# Mutating a nanobody against a STAS/SEC14 domain protein

The target is a STAS/SEC14 domain-containing protein from Asticcacaulis, possibly represented here by a single domain. The binding site spans several strands, their neighbouring loops and part of a helix, and mixes charged with hydrophobic side chains.

Target sequence: MPSELFKLSVDHDLKLISMRLKGSEASAYYVDRMLAGYDGIDAPCLYDWLLDYRQFSGIIEGQDVERLAQHWRDLADGQSAGSKIAVVTDDVLTPARANAFRHLFPKDEIRTFHDLNTALVWLKHIDVGR

Starting nanobody sequence: EVQLVESGGGLVRAGGSLRLSCAASLRYDDFLMYRIGWFRQDPGKEREFVAAITVLLGRTSYPDSVKGRFTISKDNARNAVYLQMNNLKPEDTAVYYCAVDEAMFGGSDEYDYWGQGTQVTVSS

Predicted structure:
């Protein structure tokens, strides 16, 4: 049975939205599901993001990043504070892509990581140890 | 592909205890992204939820039928989850399966990967 290509889960105490992407479906497939997830969360602009791309081998295309950013800005209207956005990836090109789109999220801090623990420490000071 | 190996099943008298183990063959970092559950199944019936734990935060859930008797726990270093079953009753007899949900905090009702199961038999 194929694993689900997009998984979203939320911890309301931590104010953390976790998203795992798998595979290489069309960019809109993933962004549509991200947008649907945000619509299900009260005041999602108060949350930080954990984006786990380690099993993702596709590309989120610029037009879909722009859709996501516009929706995010609309949700943040009248809300305070920026969000921390952690992208966990083994891919060498993802840091450059994240940097190229940073201007679309001017109130937020985006960082890339190659392991989950360092991302969680940065996001919420959670150290999972080894 | 996640491989799950259950162990610890067997024959025990009513009132006794057993501890089931579920070891996952995956990277440590991936283990933290999971909710792991135990289910049980009588022949010819649907699987019944028994216990779950979200690995990162250690949050647990149980149905009323086992609450207070069964305890789920985790060992991050071994990529393993345990089900401690106390005060066992003949009606606890079933095949017990562990399962993995790749949603870090839970939320979906579907689990993505399943073990082969381990038999628990409780004699009166």
């Amino acid at each position: 049975m194929p694993s689900e290509l997009f998984k979203l889960s939320v911890d309301h105490d931590l104010k953390l939205i976790s998203m795992r992407l798998k595979g290489s479906e069309a960019s809109a497939y993933y962004v549509d599901r991200m947008l649907a997830g945000y619509d299900g969360i009260d005041a999602p602009c108060l949350y930080d993001w954990l984006l786990d791309y380690r099993q993702f081998s596709g590309i989120i295309e610029g037009q879909d990043v722009e859709r996501l950013a516009q929706h995010w800005r609309d949700l943040a209207d009248g809300q305070s504070a920026g969000s921390k956005i952690a992208v966990v990836t083994d891919d060498v090109l993802t840091p450059a892509r994240a940097n190229a789109f940073r201007h679309l999220f001017p109130k937020d801090e985006i960082r890339t990581f190659h392991d989950l623990n360092t991302a969680l420490v940065w996001l919420k000071h959670i150290d999972v140890g080894r | 592909e996640v491989q799950l190996v259950e162990s610890g099943g067997g024959l025990v008298r009513a009132g006794g205890s057993l501890r089931l183990s579920c070891a996952a063959s995956l990277r440590y970092d991936d283990f933290l992204m999971y909710r792991i559950g135990w289910f049980r199944q009588d022949p010819g019936k649907e699987r019944e939820f028994v216990a779950a734990i979200t690995v990162l935060l250690g949050r647990t859930s149980y149905p009323d039928s086992v609450k207070g008797r069964f305890t789920i726990s985790k060992d991050n270093a071994r990529n393993a989850v345990y089900l401690q079953m106390n005060n066992l009753k003949p009606e606890d007899t079933a095949v017990y399966y562990c399962a993995v949900d790749e949603a870090m905090f839970g939320g979906s009702d579907e689990y993505d990967y399943w073990g082969q199961g381990t038999q628990v038999t409780v004699s009166s």

All structures and binding effects are computed estimates that only experiment could confirm. Numbering runs sequentially along each chain, without an antibody scheme. Every mutation is in the binder, and each design is built on and compared with the best so far, the incumbent.

## Tyr28Leu, Met33Asp and Ala103Ser

With Tyr28Leu, Met33Asp and Ala103Ser, the binder is predicted to bind far less readily, and no reliable pose emerges. In CDR1, Met33 originally rests against target Arg20, Asp52 and Leu116, whereas Tyr28 and Ala103 only graze the surface. Aspartate at 33 plausibly gives up hydrophobic contact while bringing negative charge towards Asp52. The starting design remains the incumbent.

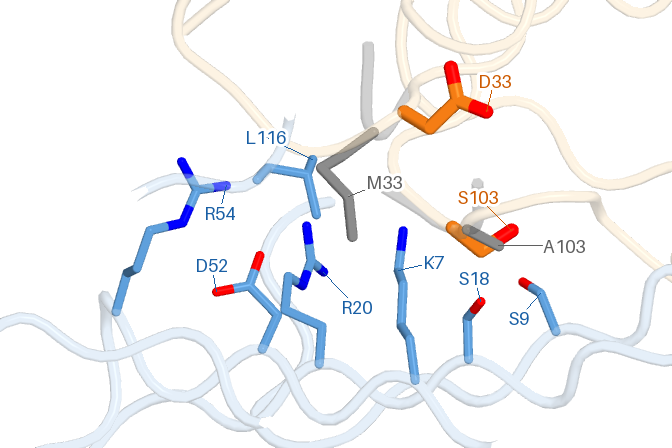
Met33Asp and Ala103Ser near target Lys7, Ser9, Arg20 and Asp52, with old side chains gray, new ones orange and target residues blue. These views use one predicted model apiece and draw its polar contacts as dashes; the discussion ignores those that don't recur across predictions.

## Met33Arg and Glu110Asp

The pairing of Met33Arg and Glu110Asp merits attention because it improves predicted binding. Arg33 keeps methionine's packing against target Arg20 and Leu116, and adds a salt bridge to Asp52 and a hydrogen bond to Ser18. Position 110 loses its faint contact with target Lys7.

The arginine probably supplies the gain, although it is not tested alone. Its new bonds appear to outweigh both the like charge of target Arg20 and the loss of salt bridges to target Lys7, Asp13 and Lys22. Both mutations are carried forward.

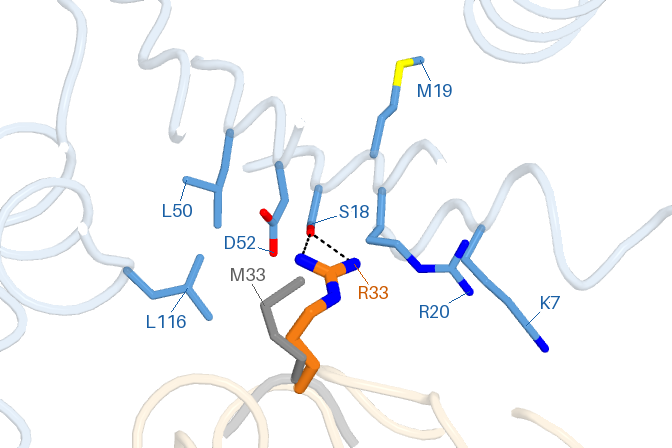
Met33Arg among target Ser18, Arg20, Asp52 and Leu116.

## Arg59Ile and Gly106Val

Introducing Arg59Ile and Gly106Val sharply lowers predicted binding and leaves the pose unresolved. Arg59, in CDR2, forms a salt bridge with target Asp11 that isoleucine cannot make. Gly106 just brushes target Ser9, and a branched valine could crowd that spot or restrict the CDR3 backbone. Neither mutation is kept.

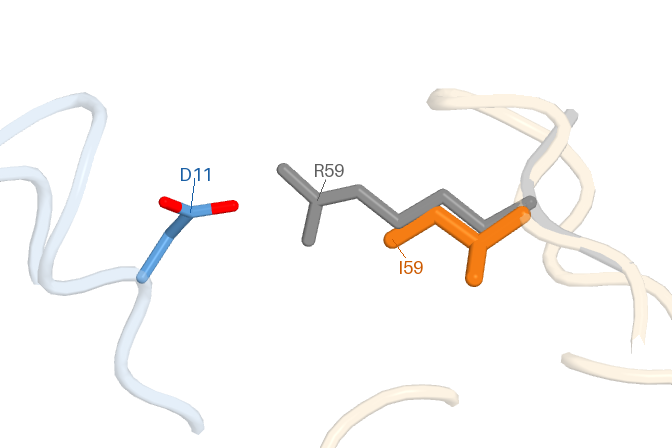
Arg59Ile beside target Asp11, overlaid on the incumbent's pose.

## Asp30Leu and Tyr113Asn

The binder bearing Asp30Leu and Tyr113Asn is expected to stick far worse than the incumbent, and cannot be placed with confidence. Leucine removes the charge that pairs Asp30 with target Arg54. Since Tyr113 makes only glancing contact with target Glu4, the salt bridge seems the larger loss. The incumbent stands.

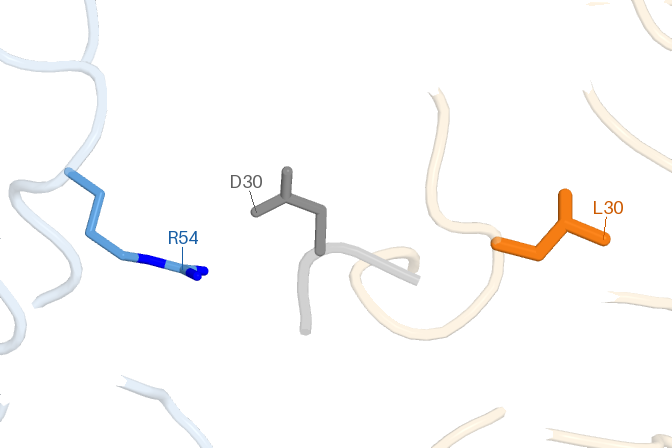
Asp30Leu beside target Arg54, overlaid on the incumbent's pose.

## Asp30Lys, Arg33Lys and Arg59Met

Given Asp30Lys, Arg33Lys and Arg59Met, the binder engages the target far less readily in the prediction, with no dependable pose. Lys30 would confront target Arg54 with a like charge, and Met59 cannot form a salt bridge with target Asp11. Lys33 stays positive but lacks the broad guanidinium group with which arginine reaches target Asp52 and Ser18. Any of these could contribute, and all are discarded.

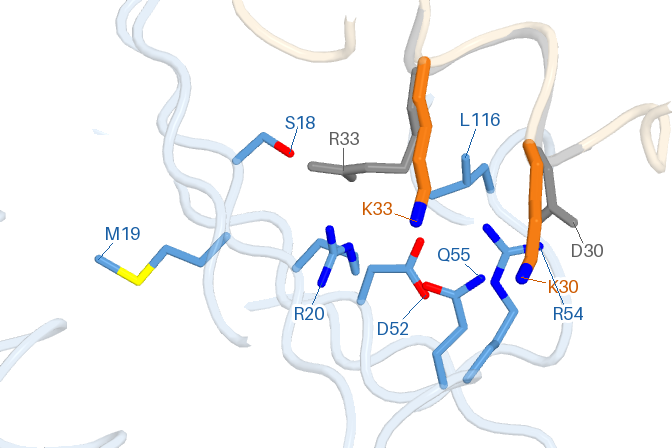
Arg33Lys and Asp30Lys near target Ser18, Arg20, Asp52 and Arg54, overlaid on the incumbent's pose.

## Asp30Ala and Leu57Phe

Asp30Ala with Leu57Phe is of interest because it severely impairs predicted binding, yielding no credible complex. Alanine forfeits the salt bridge to target Arg54 without adding bulk. Leu57 nestles against target Leu14 and Ile126, where a rigid aromatic ring may fit poorly despite being hydrophobic. The incumbent is retained.

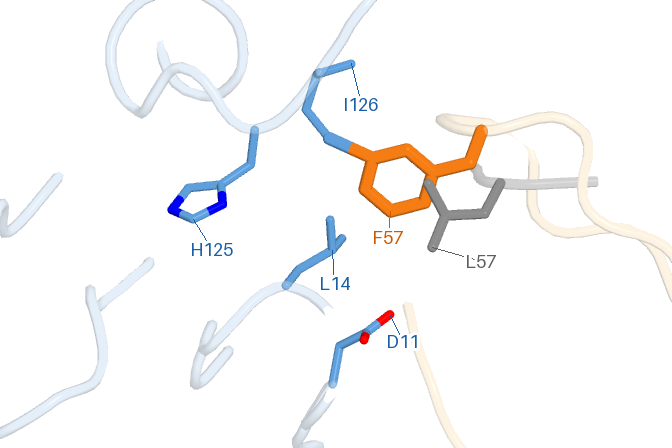
Leu57Phe near target Leu14 and Ile126.

## Arg27Tyr, Leu56Val and Met104His

Introducing Arg27Tyr, Leu56Val and Met104His greatly reduces computed binding, and the pose becomes uncertain. Arg27 has no persistent partner, but Leu56 lies against target Leu120 and Val128, and Met104 against Leu50. Valine may be too short, and histidine too polar and inflexible, to preserve these hydrophobic contacts. The design is set aside.

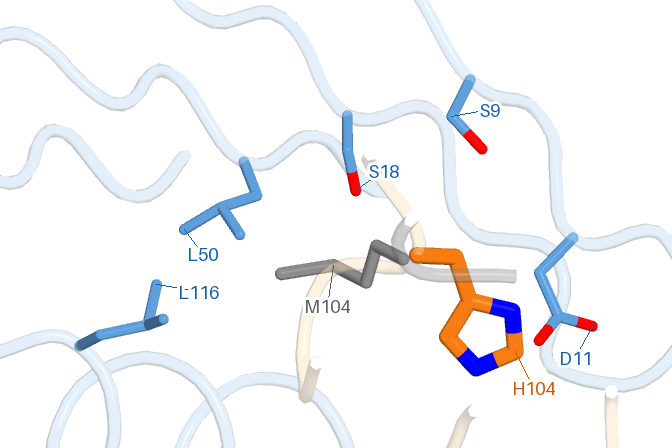
Met104His near target Ser18, Leu50 and Leu116.

## Leu56Tyr and Glu102Leu

The binder carrying Leu56Tyr and Glu102Leu is predicted to hold the target much more weakly than the incumbent, with no well-defined pose. Glu102 leans on target Lys7 and forms a salt bridge with Arg20, so leucine would put an uncharged group among basic residues. Tyrosine at 56 may also be too large for the contact with target Leu120 and Val128. Neither is adopted.

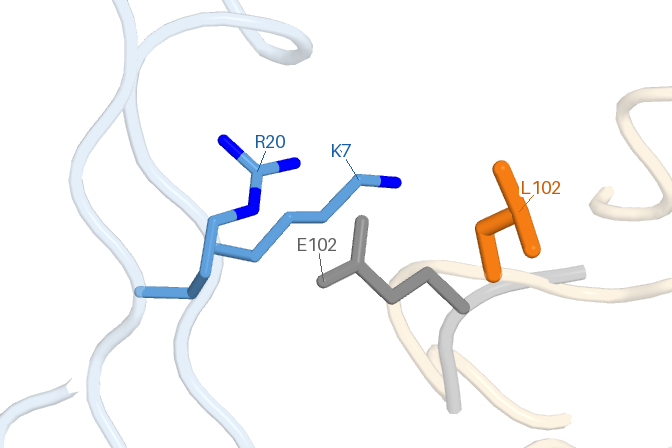
Glu102Leu near target Lys7 and Arg20, overlaid on the incumbent's pose.

## Arg35Thr, Ala103Thr and Gly107Asn

With Arg35Thr, Ala103Thr and Gly107Asn, the binder is predicted to bind more readily. Ala103 only skims target Ser9, whereas Thr103 settles against both Lys7 and Ser9. Asn107 also reaches Ser9, which the glycine does not reliably touch. Position 35 makes no lasting contact in either form.

Elsewhere, salt bridges return between binder Arg59 and target Asp13 and between binder Asp101 and target Lys7. Binder Glu102 shifts its packing from target Lys7 to Arg20, while binder Leu32 and Arg33 lose packing against target Leu116 and Arg20, respectively. Modest polar side chains seem to fill out the contact along the target strand, though no single mutation can be credited. This design becomes the incumbent.

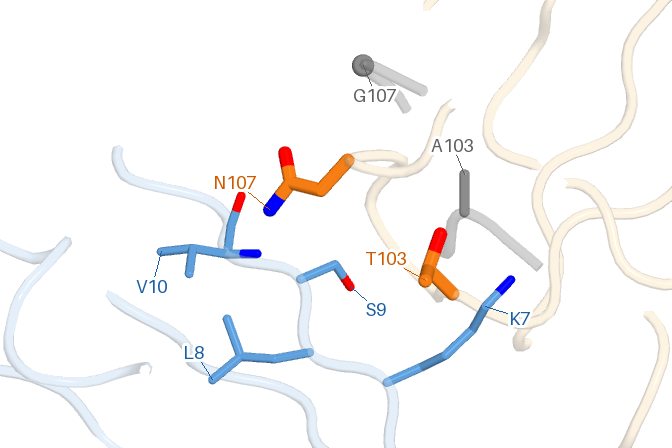
Ala103Thr and Gly107Asn beside target Lys7, Leu8, Ser9 and Val10.

## Leu32Asp, Leu57Val and Asp109Glu

The set Leu32Asp, Leu57Val and Asp109Glu deserves a look because it strongly impairs predicted binding. Here a pose is still obtained. Asp32 loses leucine's contact with target Val128, and Val57 scarcely reaches target Leu14, against which Leu57 rests. Position 109 stays uninvolved. Binder Arg33 is no longer close to the like charge of target Arg20, but any relief appears too small to offset the lost hydrophobic packing. The incumbent stays.

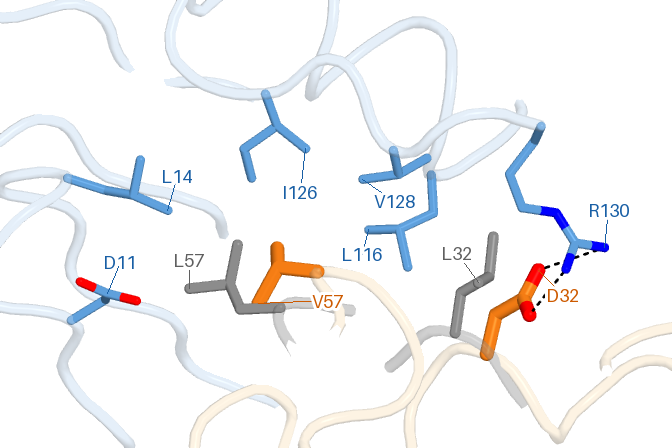
Leu57Val and Leu32Asp near target Leu14, Leu116, Ile126 and Val128.

## Tyr28His, Arg59Tyr and Tyr113Arg

Introducing Tyr28His, Arg59Tyr and Tyr113Arg lowers expected binding steeply, without a trustworthy pose. In the incumbent, Tyr28 lies against target Arg130, Arg59 bridges to Asp11 and Asp13, and Tyr113 hydrogen-bonds to Lys22. Tyrosine at 59 cannot balance the acidic pair, and arginine at 113 may repel the lysine. None is carried forward.

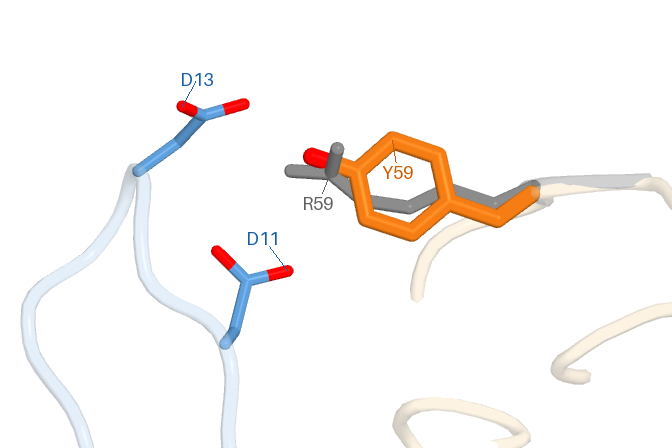
Arg59Tyr beside target Asp11 and Asp13, overlaid on the incumbent's pose.

## Glu102Ile and Asp110His

The binder bearing Glu102Ile and Asp110His sticks far worse than the incumbent in the model, and its position is unresolved. Isoleucine, like leucine earlier, removes the charge of Glu102, which now pairs with target Arg20 and Lys22. Asp110 makes a backbone hydrogen bond to target Lys7 and sits near the like-charged Glu4, so its contacts offer little reason for histidine to hurt. Position 102 is the likelier cause, and both mutations are dropped.

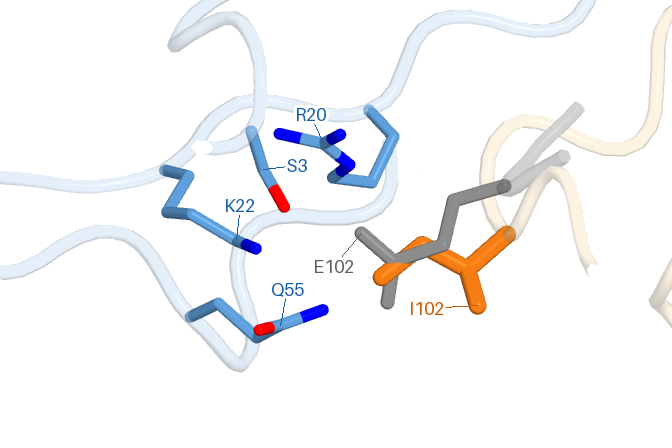
Glu102Ile near target Arg20 and Lys22, overlaid on the incumbent's pose.

## Asp30Pro and Phe105Ser

Carrying Asp30Pro and Phe105Ser, the binder is computed to bind far less readily and finds no convincing pose. Phe105 covers target Ser9, Val10, Asp11, Leu14, Leu16 and Ser18, while its backbone hydrogen-bonds to Ser9. Serine is too small to cover this surface. Proline removes the salt bridge to target Arg54 and may distort CDR1. The incumbent is unchanged.

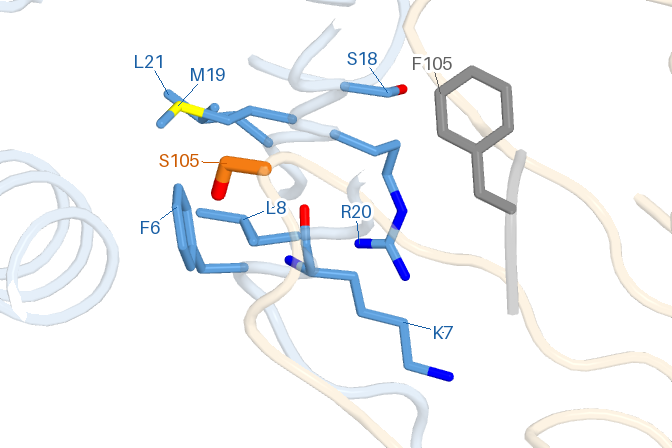
Phe105Ser with target Lys7, Leu8, Ser18 and Arg20, overlaid on the incumbent's pose.

## Leu32Pro, Thr103Trp and Phe105Ile

Leu32Pro, Thr103Trp and Phe105Ile are notable together because they greatly impair modelled binding, leaving no reliable arrangement. Proline may disturb the contact with target Val128, and tryptophan may overfill threonine's place against target Lys7 and Ser9. Isoleucine keeps position 105 hydrophobic but lacks the ring's broad face. The design is not retained.

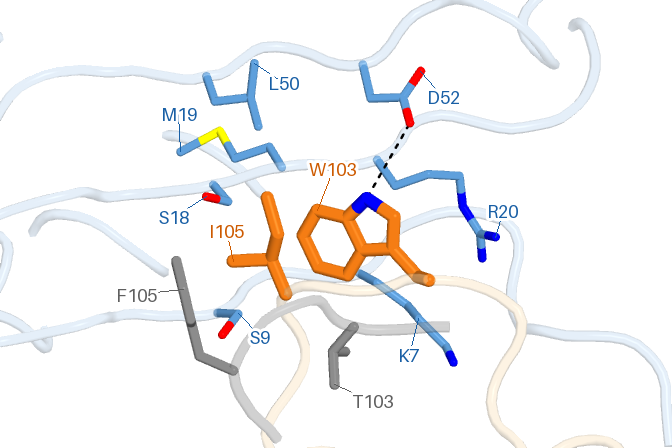
Phe105Ile and Thr103Trp with target Lys7, Ser9, Ser18 and Arg20.

## Met104Gln and Phe105Leu

Introducing Met104Gln and Phe105Leu causes a large fall in predicted binding, with the pose again in doubt. Both original residues hydrogen-bond to target Ser9 through their backbones, and the Met104 side chain contacts target Ser18, Leu50 and Leu116. Glutamine has a similar length but would bring a polar amide against those leucines, while leucine at 105 covers less than phenylalanine. Even these modest changes appear poorly tolerated together, and the incumbent stands.

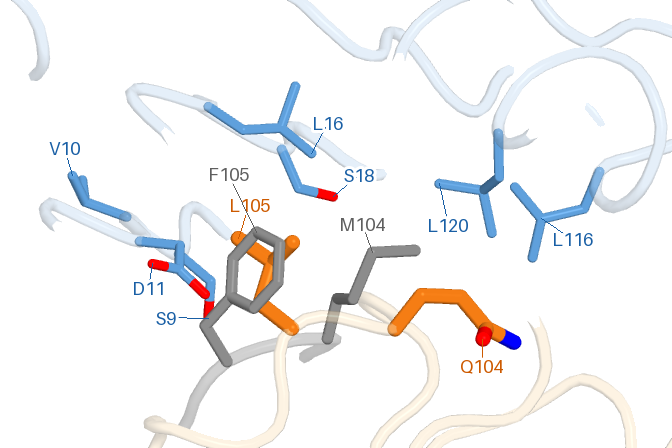
Phe105Leu and Met104Gln near target Ser9, Leu16, Ser18 and Leu116.

## Thr103Tyr, Asp112Leu and Tyr113Asn

The binder with Thr103Tyr, Asp112Leu and Tyr113Asn is expected to adhere far worse than the incumbent, and no secure pose is found. Leucine removes the salt bridges from Asp112 to target Lys7 and Arg20. Asparagine may fall short of target Lys22, the partner of Tyr113, and tyrosine at 103 may crowd target Lys7 and Ser9. All are left behind.

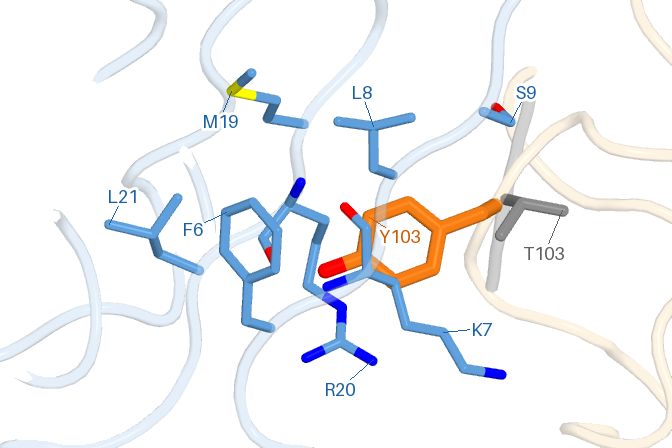
Thr103Tyr beside target Lys7, Leu8 and Ser9, overlaid on the incumbent's pose.

## Leu56Phe and Phe105Glu

With Leu56Phe and Phe105Glu, the binder is predicted to bind far less readily, and its placement is uncertain. Glutamate would set a negative charge near target Asp11, on the partly hydrophobic surface that Phe105 covers. Phenylalanine at 56 may fit target Leu120 and Val128 less well than leucine does. The incumbent is kept.

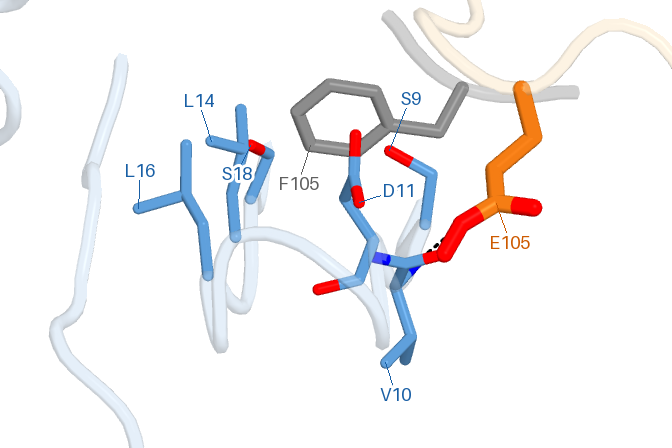
Phe105Glu near target Ser9, Asp11, Leu14 and Leu16.

## What the target wants from a binder

The best design carries Met33Arg, Arg35Thr, Ala103Thr, Gly107Asn and Glu110Asp. Its predicted binding is far better than that of the starting nanobody, and its interface is modelled with moderate confidence.

Final sequence: EVQLVESGGGLVRAGGSLRLSCAASLRYDDFLRYTIGWFRQDPGKEREFVAAITVLLGRTSYPDSVKGRFTISKDNARNAVYLQMNNLKPEDTAVYYCAVDETMFGNSDDYDYWGQGTQVTVSS

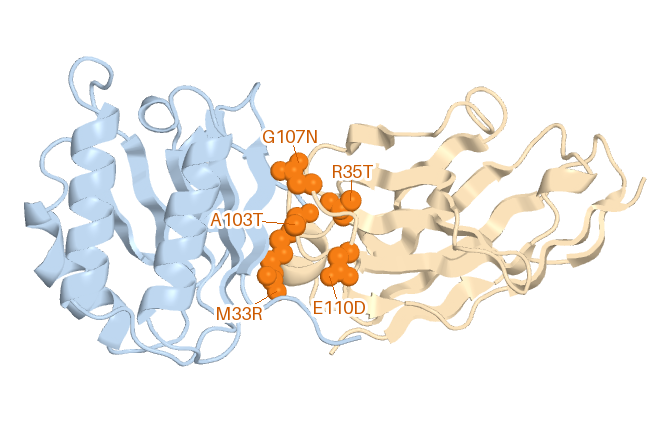
The final complex, with the target pale blue, the binder pale orange and side chains that differ from the start shown as orange spheres.

Because mutations always come in groups, preferences at individual positions remain inferences. The predictions favor a CDR3 that lies along the target strand around Ser9, with flexible, hydrophobic methionine at 104, aromatic phenylalanine at 105, and compact threonine and asparagine at 103 and 107. Leucines at binder positions 32, 56 and 57 suit the hydrophobic surface formed by target Leu14, Leu120 and Val128.

Around this core, the predictions favor matched charges. Binder Asp29 and Asp30 face target Arg54, while binder Asp101, Glu102 and Asp112 meet the basic cluster of target Lys7, Arg20 and Lys22. Arginine at binder position 33 pairs with target Asp52, and arginine at 59 with target Asp11 and Asp13.

The predictions disfavor designs that neutralize or reverse these charge pairs, resize or replace the leucines, put a large aromatic at 103, make 104 polar or give up the ring at 105. The predicted gains come from designs that keep this core and add contacts beside it.